Client: My target is a DUF732 domain-containing protein from Streptosporangiales, and my binder is a nanobody.

Target: MLGATACGSEGGTSASSARPSKSSSAQAPKREAPIETGIPPSPGARARAAYLAALQAIDPEIVHGKPDKAIDRGRNQCTSVKSRPGDRAYLLKTTNIRFTAPGHSQGFGAAKAQRILKAVRAYICPTY

Starting binder: QVQLQESGGGLEQPGGSLRLSCATSGVISSILAVGWYRQAPGKQRELVATFDIAGNTNYADFVEGRFTISRDNAKNTVYLQMNGLRPEDTAVYYCHAATDSGGSDEPLHYWGQGTQVTVSS

The two are predicted to dock like this:
């Protein structure tokens, strides 16, 4: 929310004086940059395979035959990891909300959500 | 706690359109996700479309671009615009909210009463 009332030092306009000089080398091949909303790019083939295998080991219904959706759910969960990386209860709740399946409209429960979140952090957004 | 009130269901022809509304009230700041599910007779309740607090949307594959979730924050209302309706879209459509329960590791879930959508062949 732009212009949503700076309130003190916390909600004030950020003084991020973004004067970082960008010396991106034009020789580097094209790189998929992170999306500005905190959604990371799709993982490479090895990370993708490891992620899907981890989810399968937790409960096969998590992927339920839709691996691209499972990747997208993980990428979306990374936005919560970026915004509150140390807030375990929040991250478990948001994981449980995002990872649903037929017959699991309320998620898989906190215990499985913890294991799902670990896989997301390991393979989808390891640098967050 | 959160209250959800659905409206906008009804009978429609194949190819027709309906707009469902879900008015939200109560502790709205606790909502982490809000959206629409449906349940046809003899089937499990299934996701149709959701928003989360970061504004990410998720659509079920069967939507195929025909439905659009939107919201009006001034009215605390979430909408589902349903175009290109098919007989297989016949179901009870439920508004759903998942909320932050404070220090708990589990969200709280709230469901509306459901609104019937019927698409006759």
């Amino acid at each position: 929310m732009l212009g949503a009332t700076a309130c003190g030092s916390e909600g004030g306009t950020s003084a991020s004086s973004a004067r970082p000089s960008k010396s991106s080398s034009a020789q580097a091949p094209k790189r998929e940059a992170p999306i500005e909303t905190g959604i990371p790019p799709s993982p490479g083939a090895r990370a993708r395979a490891a992620y899907l295998a981890a989810l399968q080991a937790i409960d096969p219904e998590i992927v339920h035959g839709k691996p691209d959706k499972a990747i997208d759910r993980g990428r979306n969960q990374c936005t919560s990891v970026k915004s509150r990386p140390g807030d375990r209860a929040y991250l478990l709740k948001t994981t449980n909300i995002r990872f649903t399946a037929p017959g699991h409209s309320q998620g898989f429960g906190a215990a499985k959500a913890q294991r799902i979140l670990k896989a997301v952090r390991a393979y989808i957004c390891p640098t967050y | 706690q959160v209250q959800l009130q659905e409206s906008g269901g009804g009978l429609e022809q194949p190819g027709g359109s309906l707009r469902l509304s879900c008015a939200t009230s109560g502790v709205i700041s606790s909502i982490l996700a809000v959206g629409w599910y449906r349940q046809a007779p003899g089937k499990q309740r299934e996701l149709v479309a959701t928003f989360d607090i970061a504004g990410n949307t998720n659509y079920a594959d069967f939507v195929e671009g025909r439905f659009t979730i939107s919201r009006d924050n001034a009215k605390n209302t979430v909408y589902l615009q349903m175009n290109g309706l098919r007989p297989e879209d016949t179901a009870v459509y439920y508004c759903h909210a998942a909320t932050d329960s404070g220090g708990s590791d589990e969200p709280l879930h709230y469901w509306g009463q459901g609104t019937q959508v019927t698409v006759s062949s």

How does it sit?

Consultant: Structures and effects on binding here are all computed, not measured. Numbering is sequential along each chain, not by an antibody scheme.

The nanobody meets a largely helical, positively charged surface. Binder D52 in CDR2 forms a salt bridge with target R98, framework D61 with target K66 and K69, and CDR3's D100 and D105 with target K93 and R88 respectively. Binder L32, A98 and P107 gather around the target's hydrophobic I97.

Client: Does L32I in CDR1 strengthen or weaken the complex?

Consultant: It is predicted to strengthen it, so it carries forward. Leucine touches target I97, while isoleucine also reaches target K93. Binder A33 now meets I97, and binder I53 and A54 meet target E36. The different branching may seat the loops more snugly.

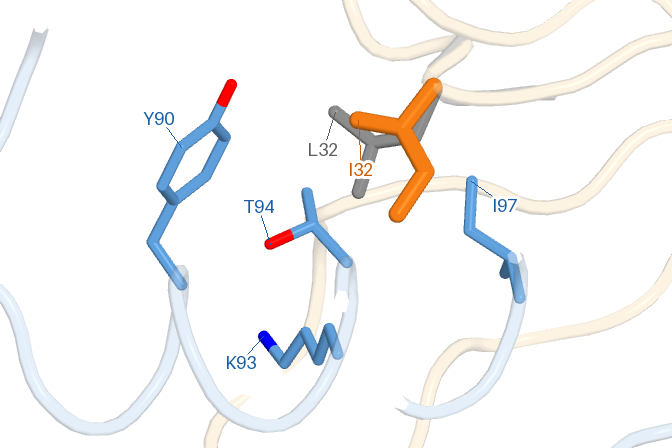
L32I beside target Y90, K93, T94 and I97, with the old side chain gray, the new one orange and target residues blue. Here and below, any dashes link polar atoms that lie close in one sampled model; the discussion ignores those that don't recur across predictions.

Client: Your verdict on A54D in CDR2: tighter, looser or the same?

Consultant: Much looser, by prediction. Alanine rests against target E36, whereas aspartate hydrogen-bonds to target T79 and pairs with R98. Binder I53 also loses E36. An acid near that glutamate may be unwelcome, but the contacts don't readily explain so large a drop.

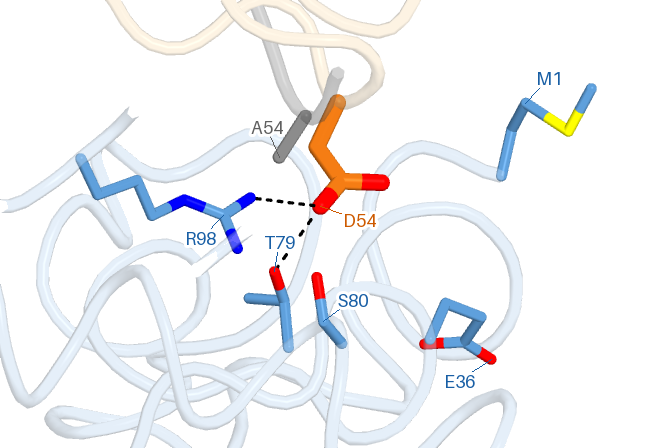
A54D with target E36, T79, S80 and R98.

Client: Does S104F in CDR3 reduce binding?

Consultant: Yes, predicted binding falls sharply. Serine hydrogen-bonds through its backbone to target K93, and the variant has no reliable placement. Phenylalanine has the same backbone atoms, so its bulk may instead disturb the loop's shape.

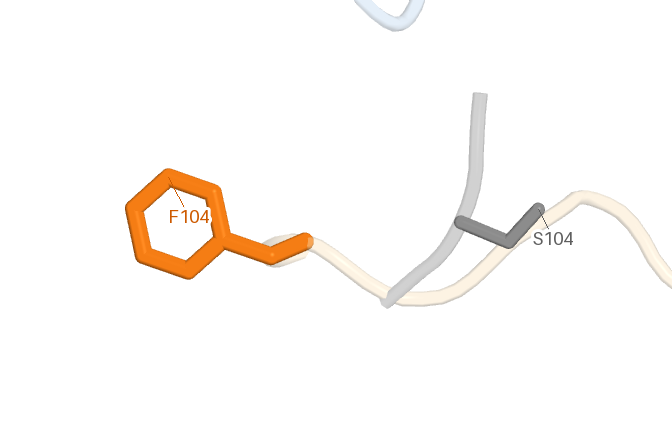
S104F, overlaid on the earlier design's pose.

Client: Good or bad for binding: N56F in CDR2?

Consultant: Good, in the prediction, and it joins L32I in the best design so far. Asparagine hydrogen-bonds to target N76, while the ring lies against I39, N76 and T79. Binder N58 gains a hydrogen bond to target T100, though binder I53 leaves E36 and P107 leaves I97. Covering this partly nonpolar patch probably outweighs those losses.

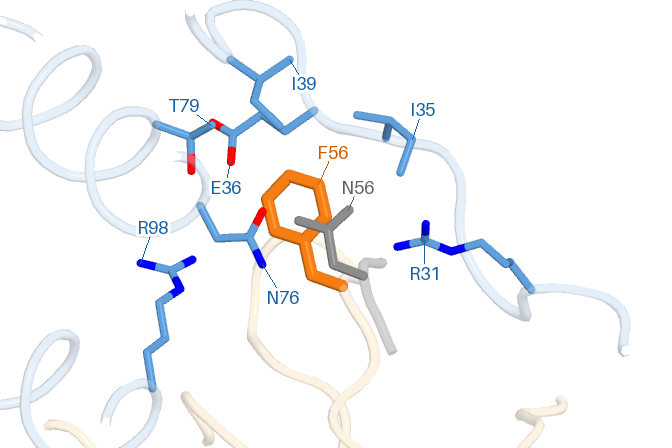
N56F with target I39, N76, T79 and their neighbors.

Client: My colleague thinks G55I, T57Q and N58V together bind more poorly than the best design so far. Is that true?

Consultant: The prediction agrees, by a wide margin. Of these CDR2 residues, only N58 has a steady contact, its hydrogen bond to target T100, which valine's side chain cannot make. No dependable pose emerges, and the blame can't be assigned to one mutation.

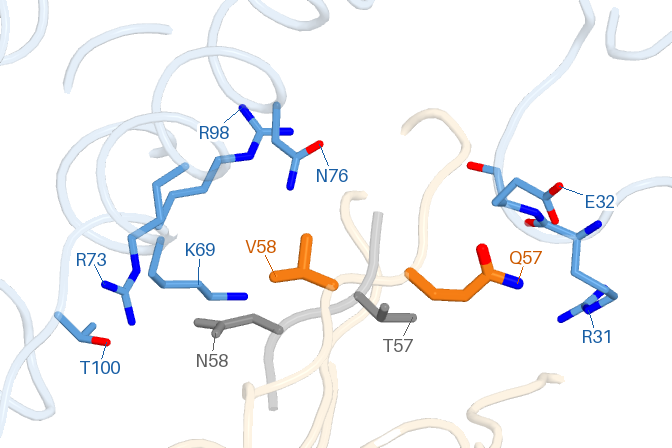
N58V and T57Q with target K69, R73, N76 and T100.

Client: Where does F51K with D100M and S101W stand against the best design so far?

Consultant: Far behind in predicted binding, with its position uncertain. Binder F51 in CDR2 has no lasting target contact, and S101 in CDR3 only grazes target K93, but D100 bridges to target R84 and K93. Losing that charge is a plausible cause, though lysine at 51 could also unsettle the fold.

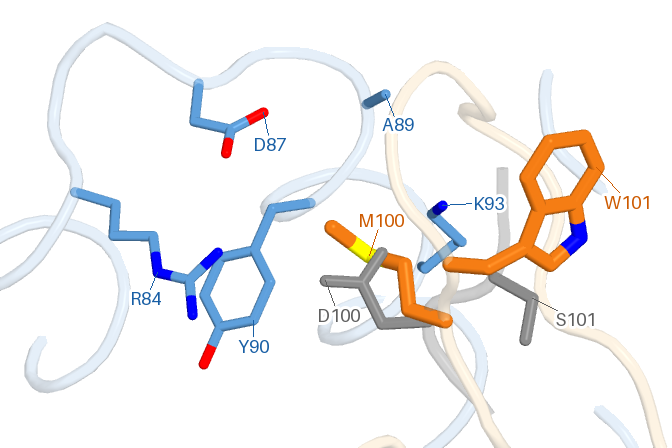
D100M and S101W, overlaid on the earlier pose, near target R84, Y90 and K93.

Client: Do I32Q, A33Y and D52W together strengthen or weaken the complex?

Consultant: They are predicted to weaken it greatly, leaving no trustworthy arrangement. Binder I32 and A33 both touch target I97, and D52 pairs with target R98. Added polarity, added bulk or the missing charge could each be responsible.

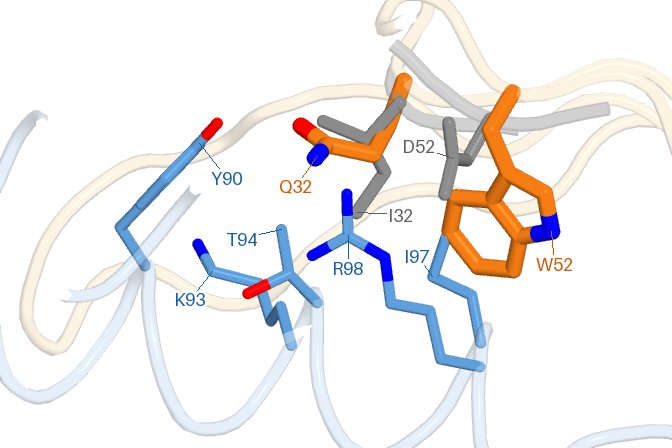
D52W and I32Q, overlaid on the earlier pose, near target K93, I97 and R98.

Client: Tighter, looser or the same with F56L?

Consultant: Looser, as modelled, so phenylalanine stays. Leucine keeps target I39 and N76 but loses T79, and the return of binder P107 to target I97 doesn't compensate. The patch seems to prefer the ring's broader surface.

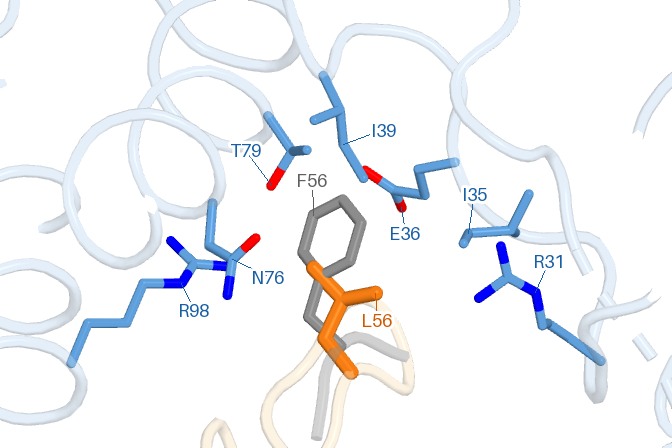
F56L with target I39, N76, T79 and their neighbors.

Client: Does D52G reduce binding?

Consultant: Yes, heavily, in the prediction. Glycine removes the salt bridge to target R98, and the nanobody finds no convincing pose. As a lone mutation, it points to D52 as an anchor, although extra flexibility in CDR2 may contribute.

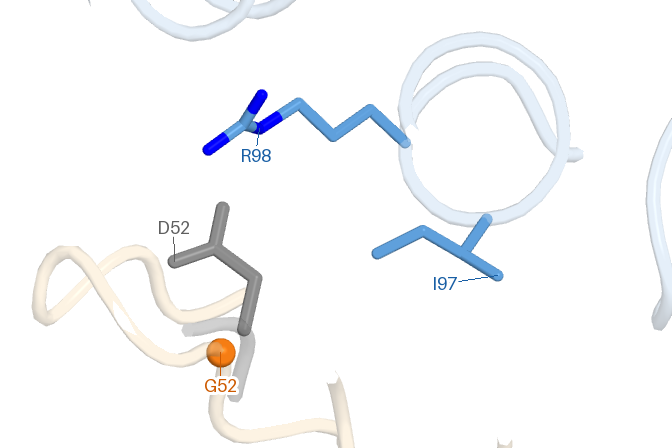
D52G, overlaid on the earlier pose, near target I97 and R98.

Client: Is D100G good or bad for binding?

Consultant: Very bad, computationally. The carboxylate that pairs with target R84 and K93 is gone, and the docking becomes uncertain. This round isolates position 100, suggesting that the aspartate helps hold CDR3 against the basic surface.

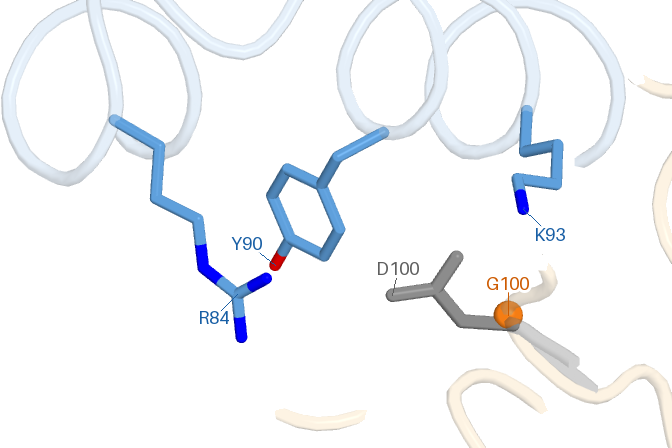
D100G, overlaid on the earlier pose, near target R84, Y90 and K93.

Client: My colleague expects poorer binding from N58H, D100S and D105L combined. What is your opinion?

Consultant: It is predicted to be far poorer, with no settled binding mode. Binder N58 hydrogen-bonds to target T100, D100 pairs with target R84 and K93, and D105 pairs with target R88 while touching L92. Removing these acids probably costs dearly, but D100's loss alone might suffice, so little follows about 58 or 105.

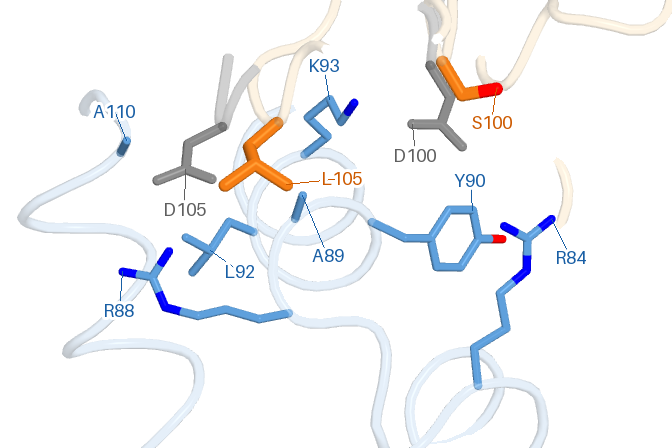
D105L and D100S, overlaid on the earlier pose, near target R84, R88, L92 and K93.

Client: Where does I32L with I53V and A54D stand?

Consultant: Ahead in predicted binding, so it becomes the best design so far, with F56 retained. The restored leucine contacts target Y90 and K93 rather than K93 and I97. Valine at 53, like isoleucine, only brushes target Y90 and R98. Alanine at 54 skims target T79 and R98, whereas aspartate makes a hydrogen bond and a salt bridge with them. Binder D100 loses target R84.

A54D makes those same bonds in its earlier, unfavorable round, so its effect apparently depends on the residues at 32, 53 or 56. No single mutation earns the credit.

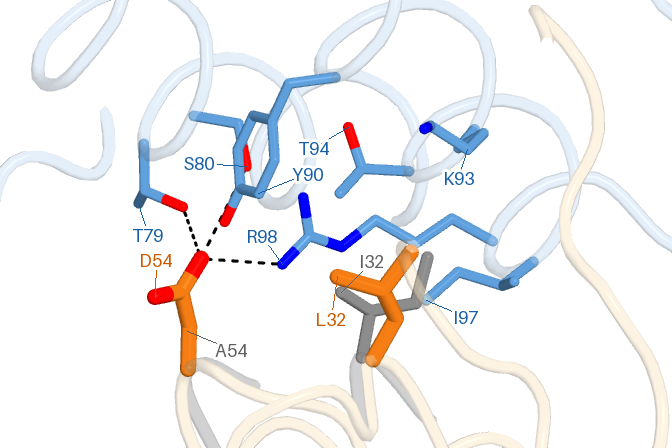
I32L and A54D with target T79, Y90, K93, I97 and R98.

Client: Do L32Y, D54W and F56S together strengthen or weaken the complex?

Consultant: The model has them weakening it severely, and cannot place the variant reliably. Binder L32 sits against target Y90 and K93, D54 bonds to T79 and R98, and F56 covers I39, N76 and T79. Large rings may crowd the first two sites while serine leaves the third bare, but these effects can't be separated.

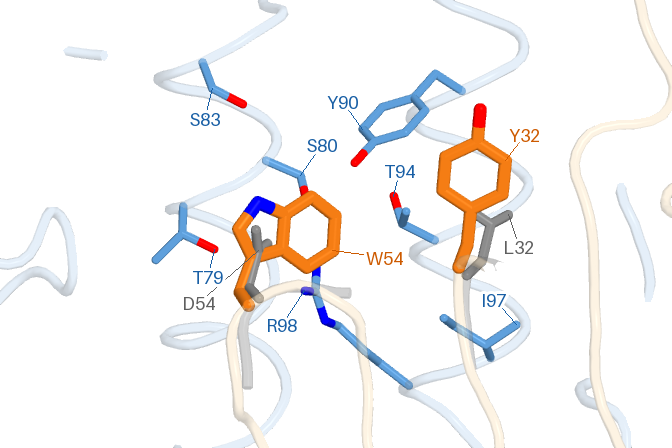
L32Y and D54W, overlaid on the earlier pose, near target T79, Y90, I97 and R98.

Client: And your verdict on G55Q?

Consultant: About the same predicted binding, so it isn't carried forward. Neither glycine nor glutamine holds a steady target contact. Binder L32 and A98 pick up target I97 without evident benefit. This CDR2 position apparently need not be glycine.

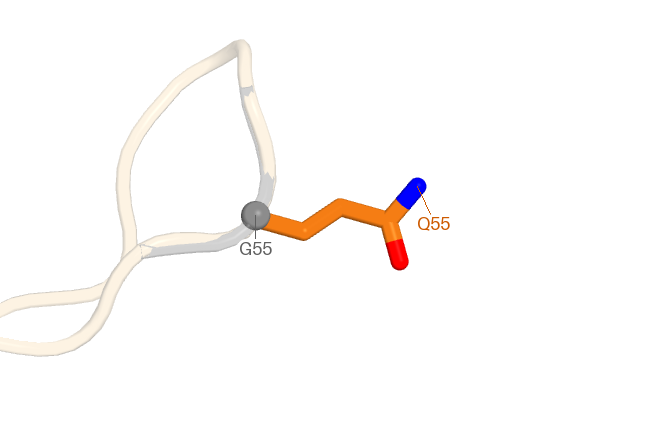
G55Q, with the old binder overlaid on the new pose.

Client: Do A33L, V53I and D54K together reduce binding?

Consultant: Yes, predicted binding drops steeply, and no credible pose remains. Binder A33 touches target I97, V53 lightly meets Y90 and R98, and D54 bonds to T79 and R98. Lysine may repel that arginine, and leucine may crowd I97. Isoleucine at 53 is a less likely culprit, since earlier designs accommodate it.

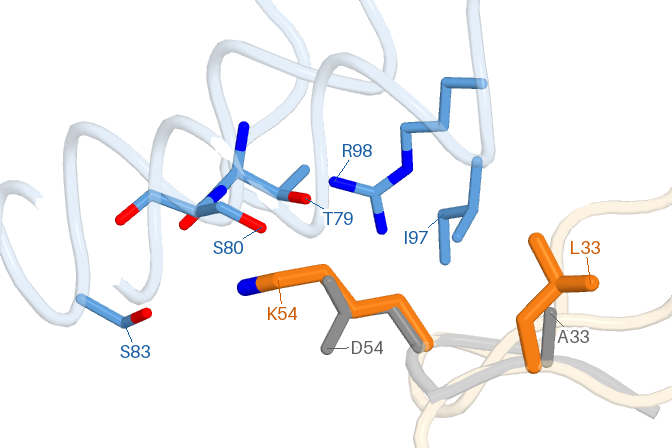
D54K and A33L, overlaid on the earlier pose, near target T79, I97 and R98.

Client: Which design is best overall?

Consultant: The one carrying I53V, A54D and N56F, with the original leucine back at 32. Its modelled interface is confident, and its predicted binding is far better than the starting design's.

Final binder: QVQLQESGGGLEQPGGSLRLSCATSGVISSILAVGWYRQAPGKQRELVATFDVDGFTNYADFVEGRFTISRDNAKNTVYLQMNGLRPEDTAVYYCHAATDSGGSDEPLHYWGQGTQVTVSS

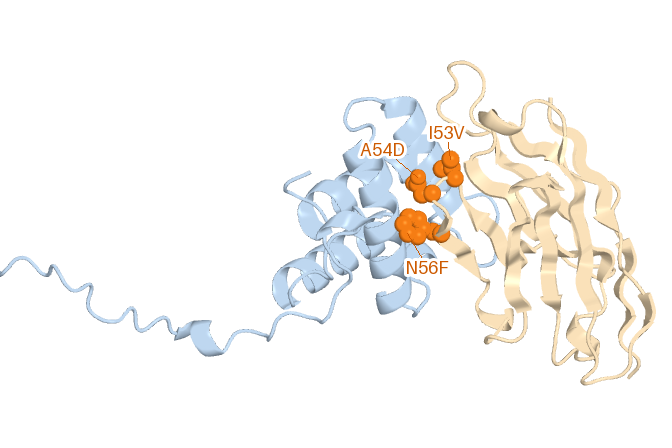
The final complex, with the target pale blue, the binder pale orange and side chains differing from the start as orange spheres.

Client: What does this target want from a binder?

Consultant: The predictions favor acids facing its basic helices, most clearly binder D52 against target R98 and D100 against target K93. Binder D105 and D61 also pair with target R88 and K69, though neither is tested alone. At binder 56, they favor an aromatic ring over target I39, N76 and T79, ahead of leucine or asparagine.

The best designs keep leucine or isoleucine at binder 32 near target K93, alanine at 33 against target I97, and asparagine at 58 bonding to target T100. Aspartate at 54 suits target T79 and R98 in the company of binder L32, V53 and F56, but cannot be assumed to help elsewhere.

The predictions argue against removing the acids at binder 52 and 100 or putting phenylalanine at 104. Less certainly, since these come only in combinations, they discourage bulky residues at 32, 33 and 54 and a positive charge facing target R98.